# A nanobody against an AprI/Inh family inhibitor from Microvirga

D59 is the residue to notice first on this target: an acidic side chain on a loop, with leucines L58 and L60 on either side of it. The target is an AprI/Inh family metalloprotease inhibitor from Microvirga, and the chain shown may be one domain of it. Around D59, the site combines strand residues, among them the greasy F81, V87 and F89 and the basic R85 and R91, with loop residues that include D5, P28, K29 and P83. The site therefore offers both charges, several greasy patches and some exposed backbone.

Target sequence: MISKDDPGPPAPSAGPAHESPPGVFTAPKRASSFAGSWRATDSKGVSCTIHLSSVSSLDLYKASISKCASESLRNVNTWSFSPDRIVLFSRGSEIAQLSGTEASLRGTLGTSGLALTMTR

The binder is a nanobody, a single antibody domain that usually makes contact through three variable loops, CDR1, CDR2 and CDR3. Its residues are numbered straight along the chain, not by an antibody scheme.

Starting nanobody: DVQLVESGGGSVQAGGSLRLSCAASGRTSILRVMAWFRQAPGKEREFVVAIRRSDRRTSYADSVKGRFTISVDNAKDTVYLQMNSLKPEDTAVYYCAALARLSAYSPPIFYWGLGTQVTVSS

Folding the sequences together gives this model.
């Protein structure tokens, strides 16, 4: 207990102190830009709900699946991003790559080649 | 252009220990995370443990916490898995895996070894 001062600022519960300065920064895309719930549908109309988390585990982010009729997507458990695409994984195996916007992603399922869209 | 070669597998009685090694060769500068997965007969491959090379942060499956320890020797591009207090349910083929990126803007790539058998008898 060498350090004296209370390090915990209580302000973070409601503070707007994290706003970016106007016009000076363009926020780069991050995992949080794509995080949230998505409706995933393949070209045969089979759909799942995919939740992409911004909680990371060593260069990958956690994902979960619900309401899922797709055997290919049912086992997705992690994802990654780069500026131009999202990759979905199941236990280290690539399931799909998708690209597009923070509201609409398109790509293919890796094993079947079926088209895949993710929207929200 | 990356190869992963596991070694150190074998048979051991319950309660015993084994140490696995995974040597990476080729274009190893792109490898960011090294990991172990395992697959028992009739089961899906499951995550065991991983280590990020840059800061040595780790993530362990709950079933192995406290018994298994991962470490990395970045100078030799080798990752190690110390397995203690082994149980029959640890019997599996253990696969080394590595997560790579060619650049900060590239999608990640997984590389896999061929696996090494670990058998724990009661």
């Amino acid at each position: 207990m060498i350090s004296k001062d209370d390090p915990g600022p209580p302000a973070p519960s409601a503070g707007p102190a994290h706003e970016s300065p106007p016009g000076v920064f363009t926020a780069p895309k991050r995992a949080s830009s794509f995080a949230g719930s998505w409706r995933a549908t393949d070209s045969k109309g089979v759909s799942c709900t995919i939740h992409l988390s911004s909680v990371s585990s060593l260069d990958l982010y956690k994902a979960s699946i619900s309401k899922c009729a797709s055997e290919s997507l049912r086992n997705v458990n992690t994802w990654s991003f780069s500026p131009d695409r999202i990759v979905l994984f199941s236990r280290g195996s690539e399931i799909a790559q998708l690209s597009g916007t923070e509201a609409s992603l398109r790509g293919t399922l890796g094993t079947s080649g079926l088209a895949l869209t993710m929207t929200r | 252009d990356v190869q992963l070669v596991e070694s150190g597998g074998g048979s051991v009685q319950a309660g015993g220990s084994l140490r696995l090694s995974c040597a990476a060769s080729g274009r190893t500068s792109i490898l960011r995370v090294m990991a172990w997965f395992r697959q028992a007969p009739g089961k899906e491959r499951e995550f065991v443990v991983a280590i990020r090379r840059s800061d040595r942060r780790t993530s362990y499956a709950d079933s192995v916490k406290g018994r298994f320890t991962i470490s990395v020797d970045n100078a030799k591009d080798t990752v190690y898995l110390q397995m203690n207090s082994l149980k029959p349910e640890d019997t599996a083929v253990y696969y080394c895996a590595a997560l790579a990126r060619l650049s900060a803007y590239s999608p990640p790539i997984f590389y896999w070894g061929l696996g090494t058998q670990v058998t724990v008898s009661s």

All structures and outcomes below come from computation, not from binding experiments. For the starting nanobody, the model gives no placement on the target reliable enough to read contacts from. Each variant is compared with the working design, meaning the best one so far.

1. The first variant carries two substitutions, S59I in CDR2 and F110L in CDR3. The modelled interaction gets weaker, and the working design stays as it was. S59I trades a small polar side chain for a greasy one, while F110L gives up an aromatic ring. Neither design has a placement clear enough to show what these residues touch, so the contacts cannot explain the result or divide it between the two changes.

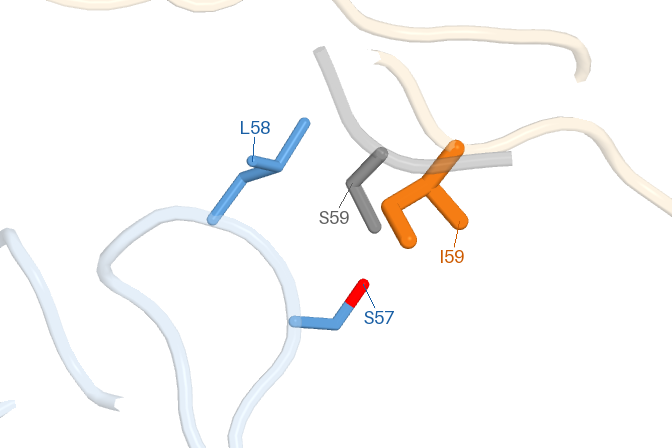
Close-up of S59I, with the old side chain in gray, the new one in orange and target residues S57 and L58 in blue. Here and below, any dashes link polar atoms that lie close in one sampled model; the discussion ignores those that don't recur across predictions.

2. Here F110L in CDR3 is paired with V33F in CDR1. Again the modelled interaction weakens, and neither substitution is kept. V33F adds a ring in CDR1 as F110L removes one from CDR3. With no dependable placement before or after, the cause stays open. F110L has now appeared in two weaker variants, but with a partner each time.

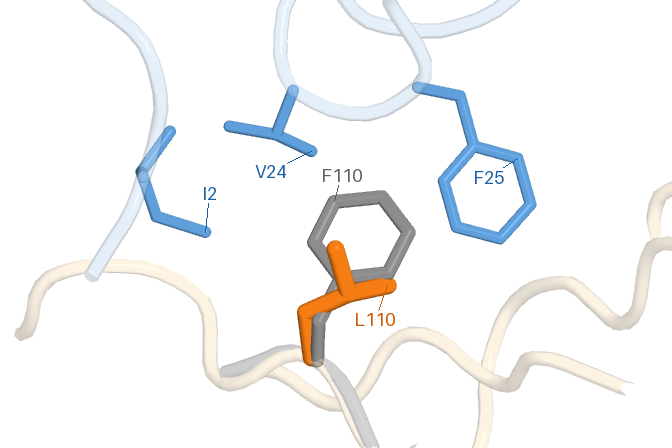
Close-up of F110L, with the old binder laid onto the new pose and target residues I2, V24 and F25 drawn.

3. I109R replaces a greasy CDR3 residue with a long, positively charged one. The modelled interaction gets much stronger, and R109 enters the working design. The model now places the nanobody clearly enough for contacts to be read. R109 itself, however, makes no lasting contact with the target, so direct contact does not account for the gain.

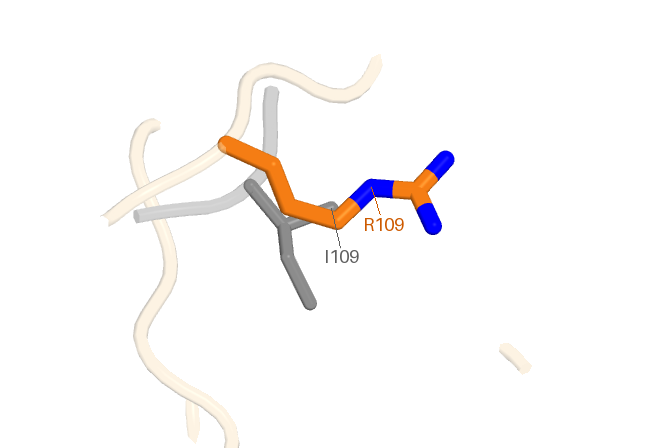
Close-up of I109R, where no target residue is close enough to be drawn.

4. Y105R, also in CDR3, exchanges an aromatic side chain for a charged one. The modelled interaction is essentially unchanged, and Y105 stays. In the working design, Y105 packs against the target's P83 and its backbone hydrogen-bonds to the target's S82. R105 loses that hydrogen bond but still packs against P83. A likely reason for the even result is that arginine is also long enough to cover the proline.

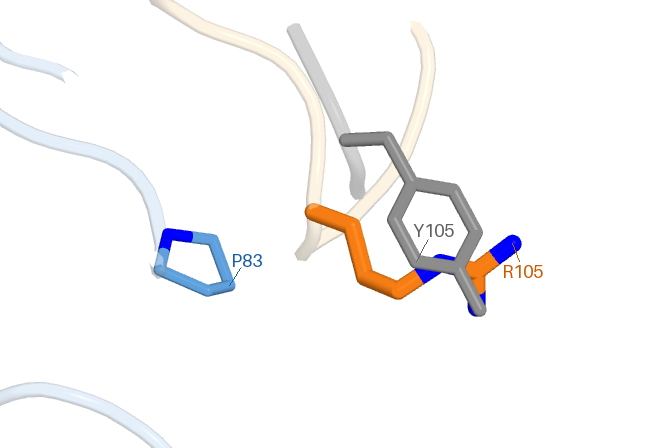
Close-up of Y105R, with target residue P83 drawn.

5. I51V trims a greasy CDR2 side chain slightly. The modelled interaction gets stronger, and V51 is carried forward. Both isoleucine and valine only graze the target's L58, though the nanobody's placement shifts. The contact at this position does not explain the improvement.

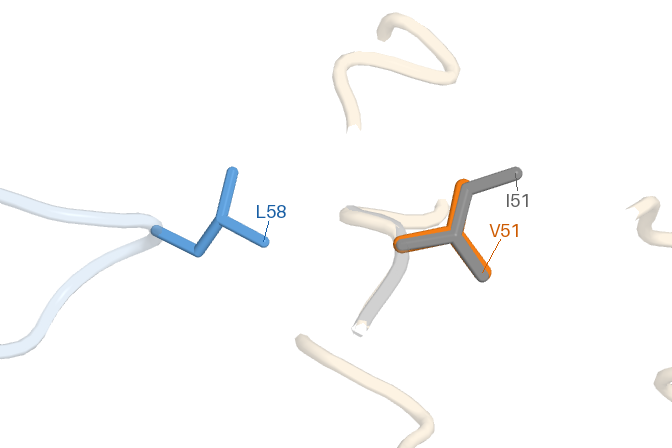
Close-up of I51V, with the old binder laid onto the new pose and target residue L58 drawn.

6. This variant joins S29D in CDR1 to R57P in CDR2. The modelled interaction becomes far weaker, and both substitutions are dropped. Residue 29 has no lasting target contact as serine or as aspartate, and residue 57 packs against the target's L58 as arginine or as proline. The visible loss is elsewhere: the nanobody's P107, in CDR3, no longer packs against the target's S82 and V87. That may contribute to the drop, but the pair gives no way to assign blame.

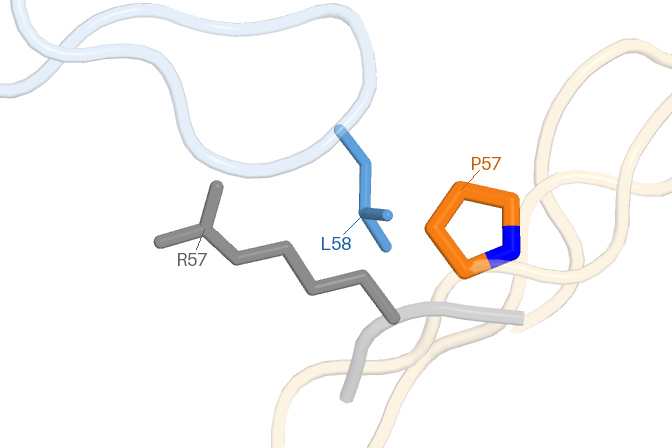
Close-up of R57P, with target residue L58 drawn.

7. S59N puts a larger polar side chain at a CDR2 position. The modelled interaction gets weaker, and S59 remains. Both residues hydrogen-bond to the target's S57 and pack against its L58, so the local contacts survive. Over in CDR3, R101 loses its hydrogen bond to the target's S80, and P107 loses its packing on S82 and V87. Asparagine's extra bulk may disturb the fit, though the contacts do not show how.

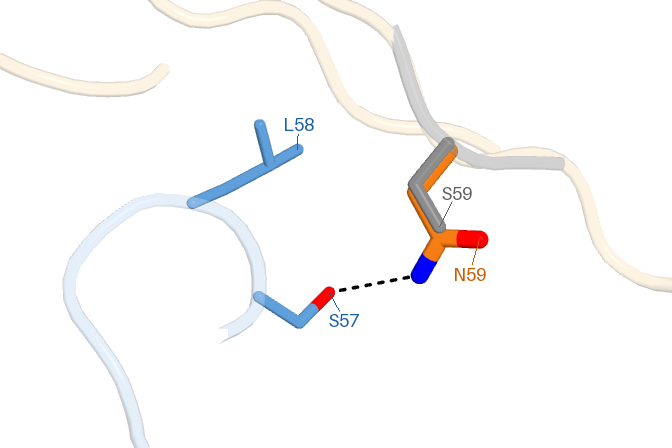
Close-up of S59N, with target residues S57 and L58 drawn.

8. S29E in CDR1 comes together with R52Y in CDR2. The modelled interaction gets far weaker, and the working design is kept. Before the change, R52 packs against the target's L58 and forms a salt bridge with its D59, while S29 has no lasting contact. Afterwards the model has no reliable placement to offer. Tyrosine cannot supply the positive charge that pairs with D59, which may be part of the problem, but S29E changes at the same time.

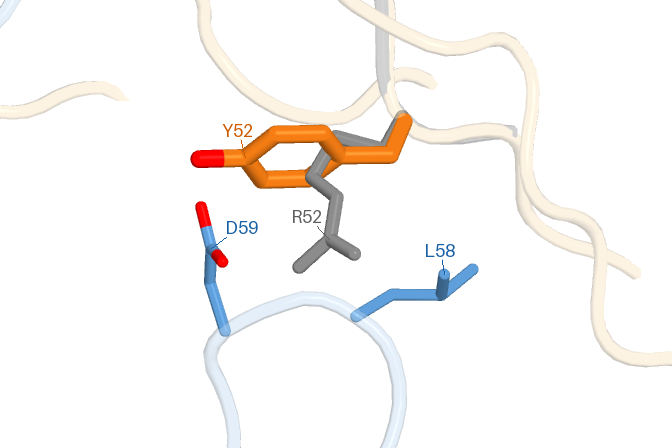
Close-up of R52Y, with the variant laid onto the earlier design's pose and target residues L58 and D59 drawn.

9. S29F and L31I both fall in CDR1. The modelled interaction stays about level, and neither is adopted. These positions have no lasting target contact before or after, yet the placement shifts. The nanobody's R32 gains a salt bridge with the target's D59, P107 packs on F81, and the backbone of P108 hydrogen-bonds to S80. In exchange, R101 loses its hydrogen bonds to S80 and to the backbone of F81, and Y105 leaves P83. Gains and losses may roughly offset one another.

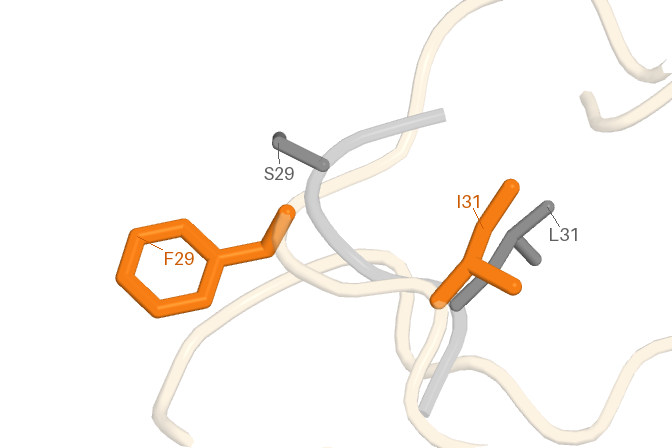
Close-up of S29F and L31I, with the old binder laid onto the new pose and no target residue close enough to be drawn.

10. Y105A cuts a large aromatic CDR3 side chain down to a very small one. The modelled interaction gets weaker, so Y105 is retained. Tyrosine packs against the target's P83, whereas alanine makes only slight contact with P83 and S82, and the placement shifts. Size is the probable reason: alanine is too short to cover the proline, which the longer arginine could still do at this position.

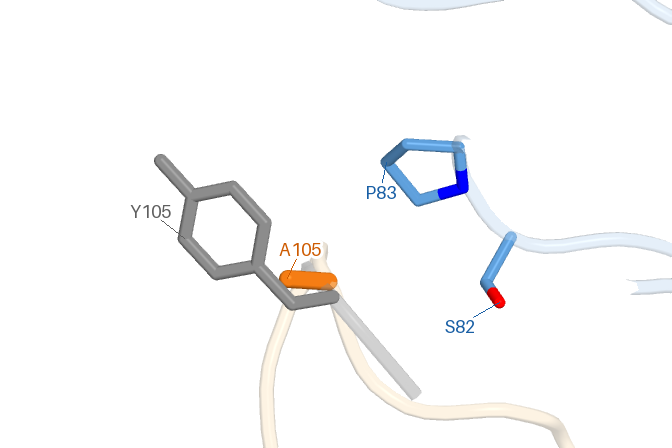
Close-up of Y105A, with target residues S82 and P83 drawn.

11. I30P in CDR1 is tested with A50S in CDR2. The modelled interaction falls far, and both are left out. In the working design, I30 has no lasting contact and A50 just brushes the target's L58. The variant has no dependable placement, so its new contacts cannot be read. Such slight starting contacts do not explain so large a drop, nor does the pair show which substitution matters.

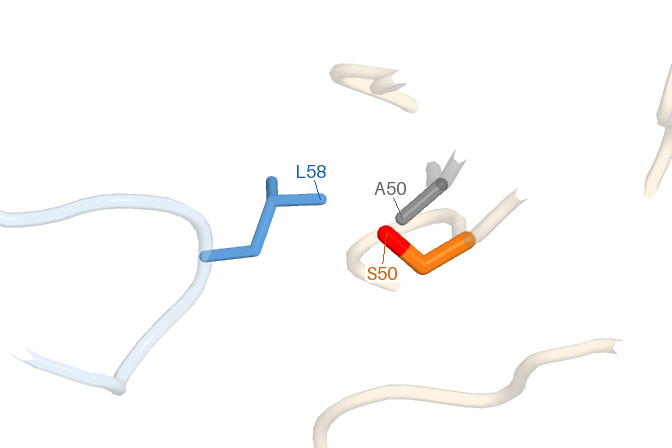
Close-up of A50S, with target residue L58 drawn.

12. R57L in CDR2 is combined with S106H in CDR3. The modelled interaction is about the same, and the working design does not change. L57 packs against the target's L58 just as R57 does. S106 lightly touches the target's S82, and H106 lightly touches S82 and F81. Leucine can offer a greasy surface to L58 without a charge, which may be why its arrival costs little.

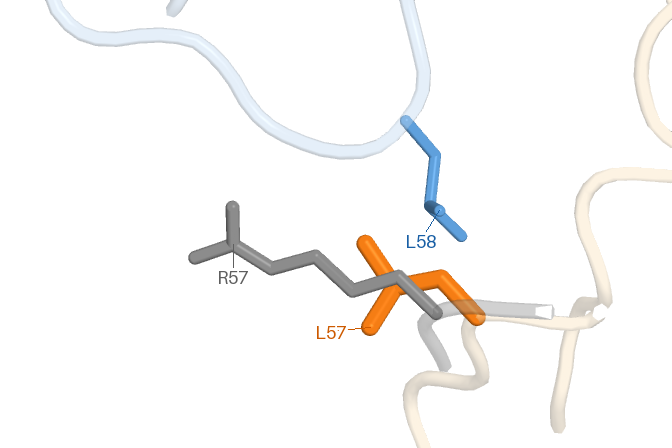
Close-up of R57L, with target residue L58 drawn.

13. This variant has R52Y in CDR2 and R101L in CDR3. The modelled interaction gets far weaker, and both arginines stay. R52 packs on the target's L58 and pairs with D59, while R101 hydrogen-bonds to S80 and to the backbone of F81. No trustworthy placement remains after the change. Both substitutions remove a positive charge and polar contacts, a plausible cause, but their shares cannot be separated.

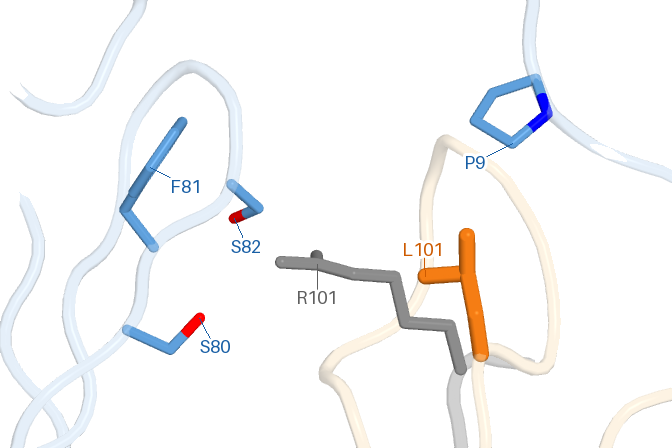
Close-up of R101L, with the variant laid onto the earlier design's pose and target residues P9, S80, F81 and S82 drawn.

14. A104Y and S106N are neighbouring CDR3 substitutions. The modelled interaction gets stronger, and both join the working design. A104 only skims the target's P9 and P83. Y104 packs against G8, P28 and P83, and its side chain hydrogen-bonds to the backbone of K29. N106 touches S82 as lightly as S106 did. Elsewhere, R52 gains a salt bridge with the target's D5, while R101 loses its hydrogen bond to S80. The new contacts point toward the large, aromatic Y104, although the pair was not tested apart.

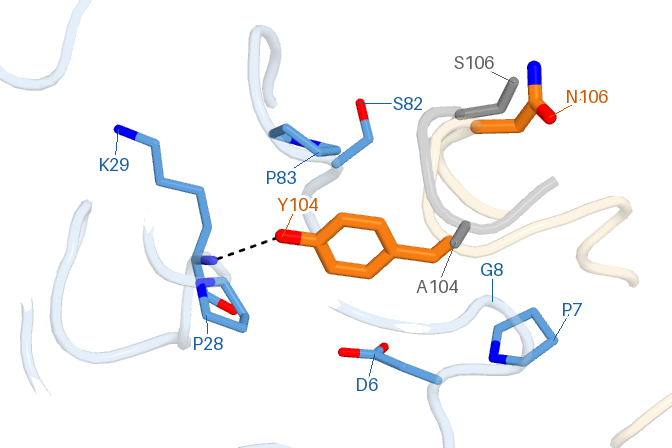
Close-up of A104Y and S106N, with target residues D6, P7, G8, P28, K29, S82 and P83 drawn.

15. Y105H and P108L are both in CDR3. The modelled interaction becomes far weaker, and neither is kept. Y105 packs on the target's P83; H105 instead has a backbone hydrogen bond to S82. P108 packs on S80, and L108 packs on both S80 and D59. Meanwhile Y104 loses P28 and its hydrogen bond to K29, and R52 loses its salt bridge with D5. Losing these contacts may outweigh what L108 adds, but the two substitutions share the result.

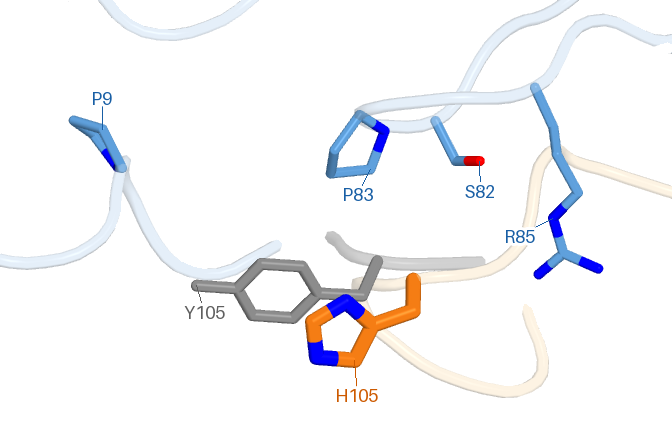
Close-up of Y105H, with target residues P9, S82, P83 and R85 drawn.

16. P108L is made alone in CDR3. The modelled interaction gets weaker, and P108 stays. L108 packs on the target's D59 and S80 and adds a backbone hydrogen bond to S80. As the placement shifts, Y105 gains a backbone hydrogen bond to S82, and P107 packs on S80 and F81. Against that, L99 leaves D59, and Y104 again loses P28 and K29. The bulkier leucine may win local contact at the expense of Y104's hold.

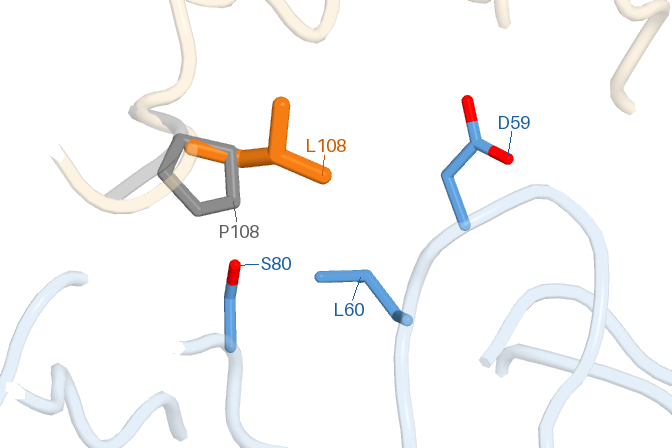
Close-up of P108L, with the old binder laid onto the new pose and target residues D59, L60 and S80 drawn.

The best design overall is therefore the starting nanobody with I109R, I51V, A104Y and S106N, and its modelled interaction is much stronger than the starting one.

Final nanobody: DVQLVESGGGSVQAGGSLRLSCAASGRTSILRVMAWFRQAPGKEREFVVAVRRSDRRTSYADSVKGRFTISVDNAKDTVYLQMNSLKPEDTAVYYCAALARLSYYNPPRFYWGLGTQVTVSS

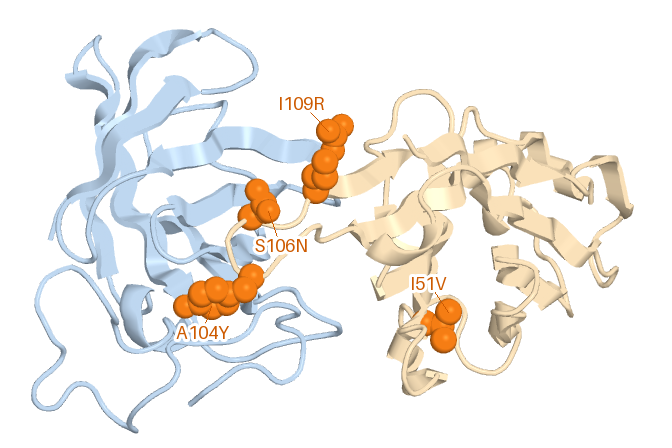
The whole final complex, with the target in pale blue, the binder in pale orange and the side chains that differ from the start as orange spheres.

What does this target want from a binder? Around D59 and D5, the predictions favor positive charge: in the final model R52 pairs with both, and R32 also pairs with D59. Both variants with R52Y fall far, though each carries a second change. Beside them, L58 wants packing, which R57 and S59 provide. Leucine at 57 seems tolerable, while both replacements tried for S59 do worse, one of them alone.

In CDR3, the predictions favor a side chain at 105 long enough to cover P83; tyrosine and arginine serve about equally, and alanine does not. A large aromatic residue at 104 reaches P28, P83 and the backbone of K29, and P108 is best left as proline. R101 holds the backbone of F81, P107 packs along S82, R85 and V87, and F110 fills a greasy spot by L60 and F89. The framework helps too, with E44 pairing with the target's R91.

The predictions advise against removing the arginine at 52, shrinking residue 105 or enlarging residue 108. Acidic residues at 29 and proline at 30 also deserve caution, though they were tried only in pairs. The gains from I109R and I51V are worth keeping even though contacts do not explain them.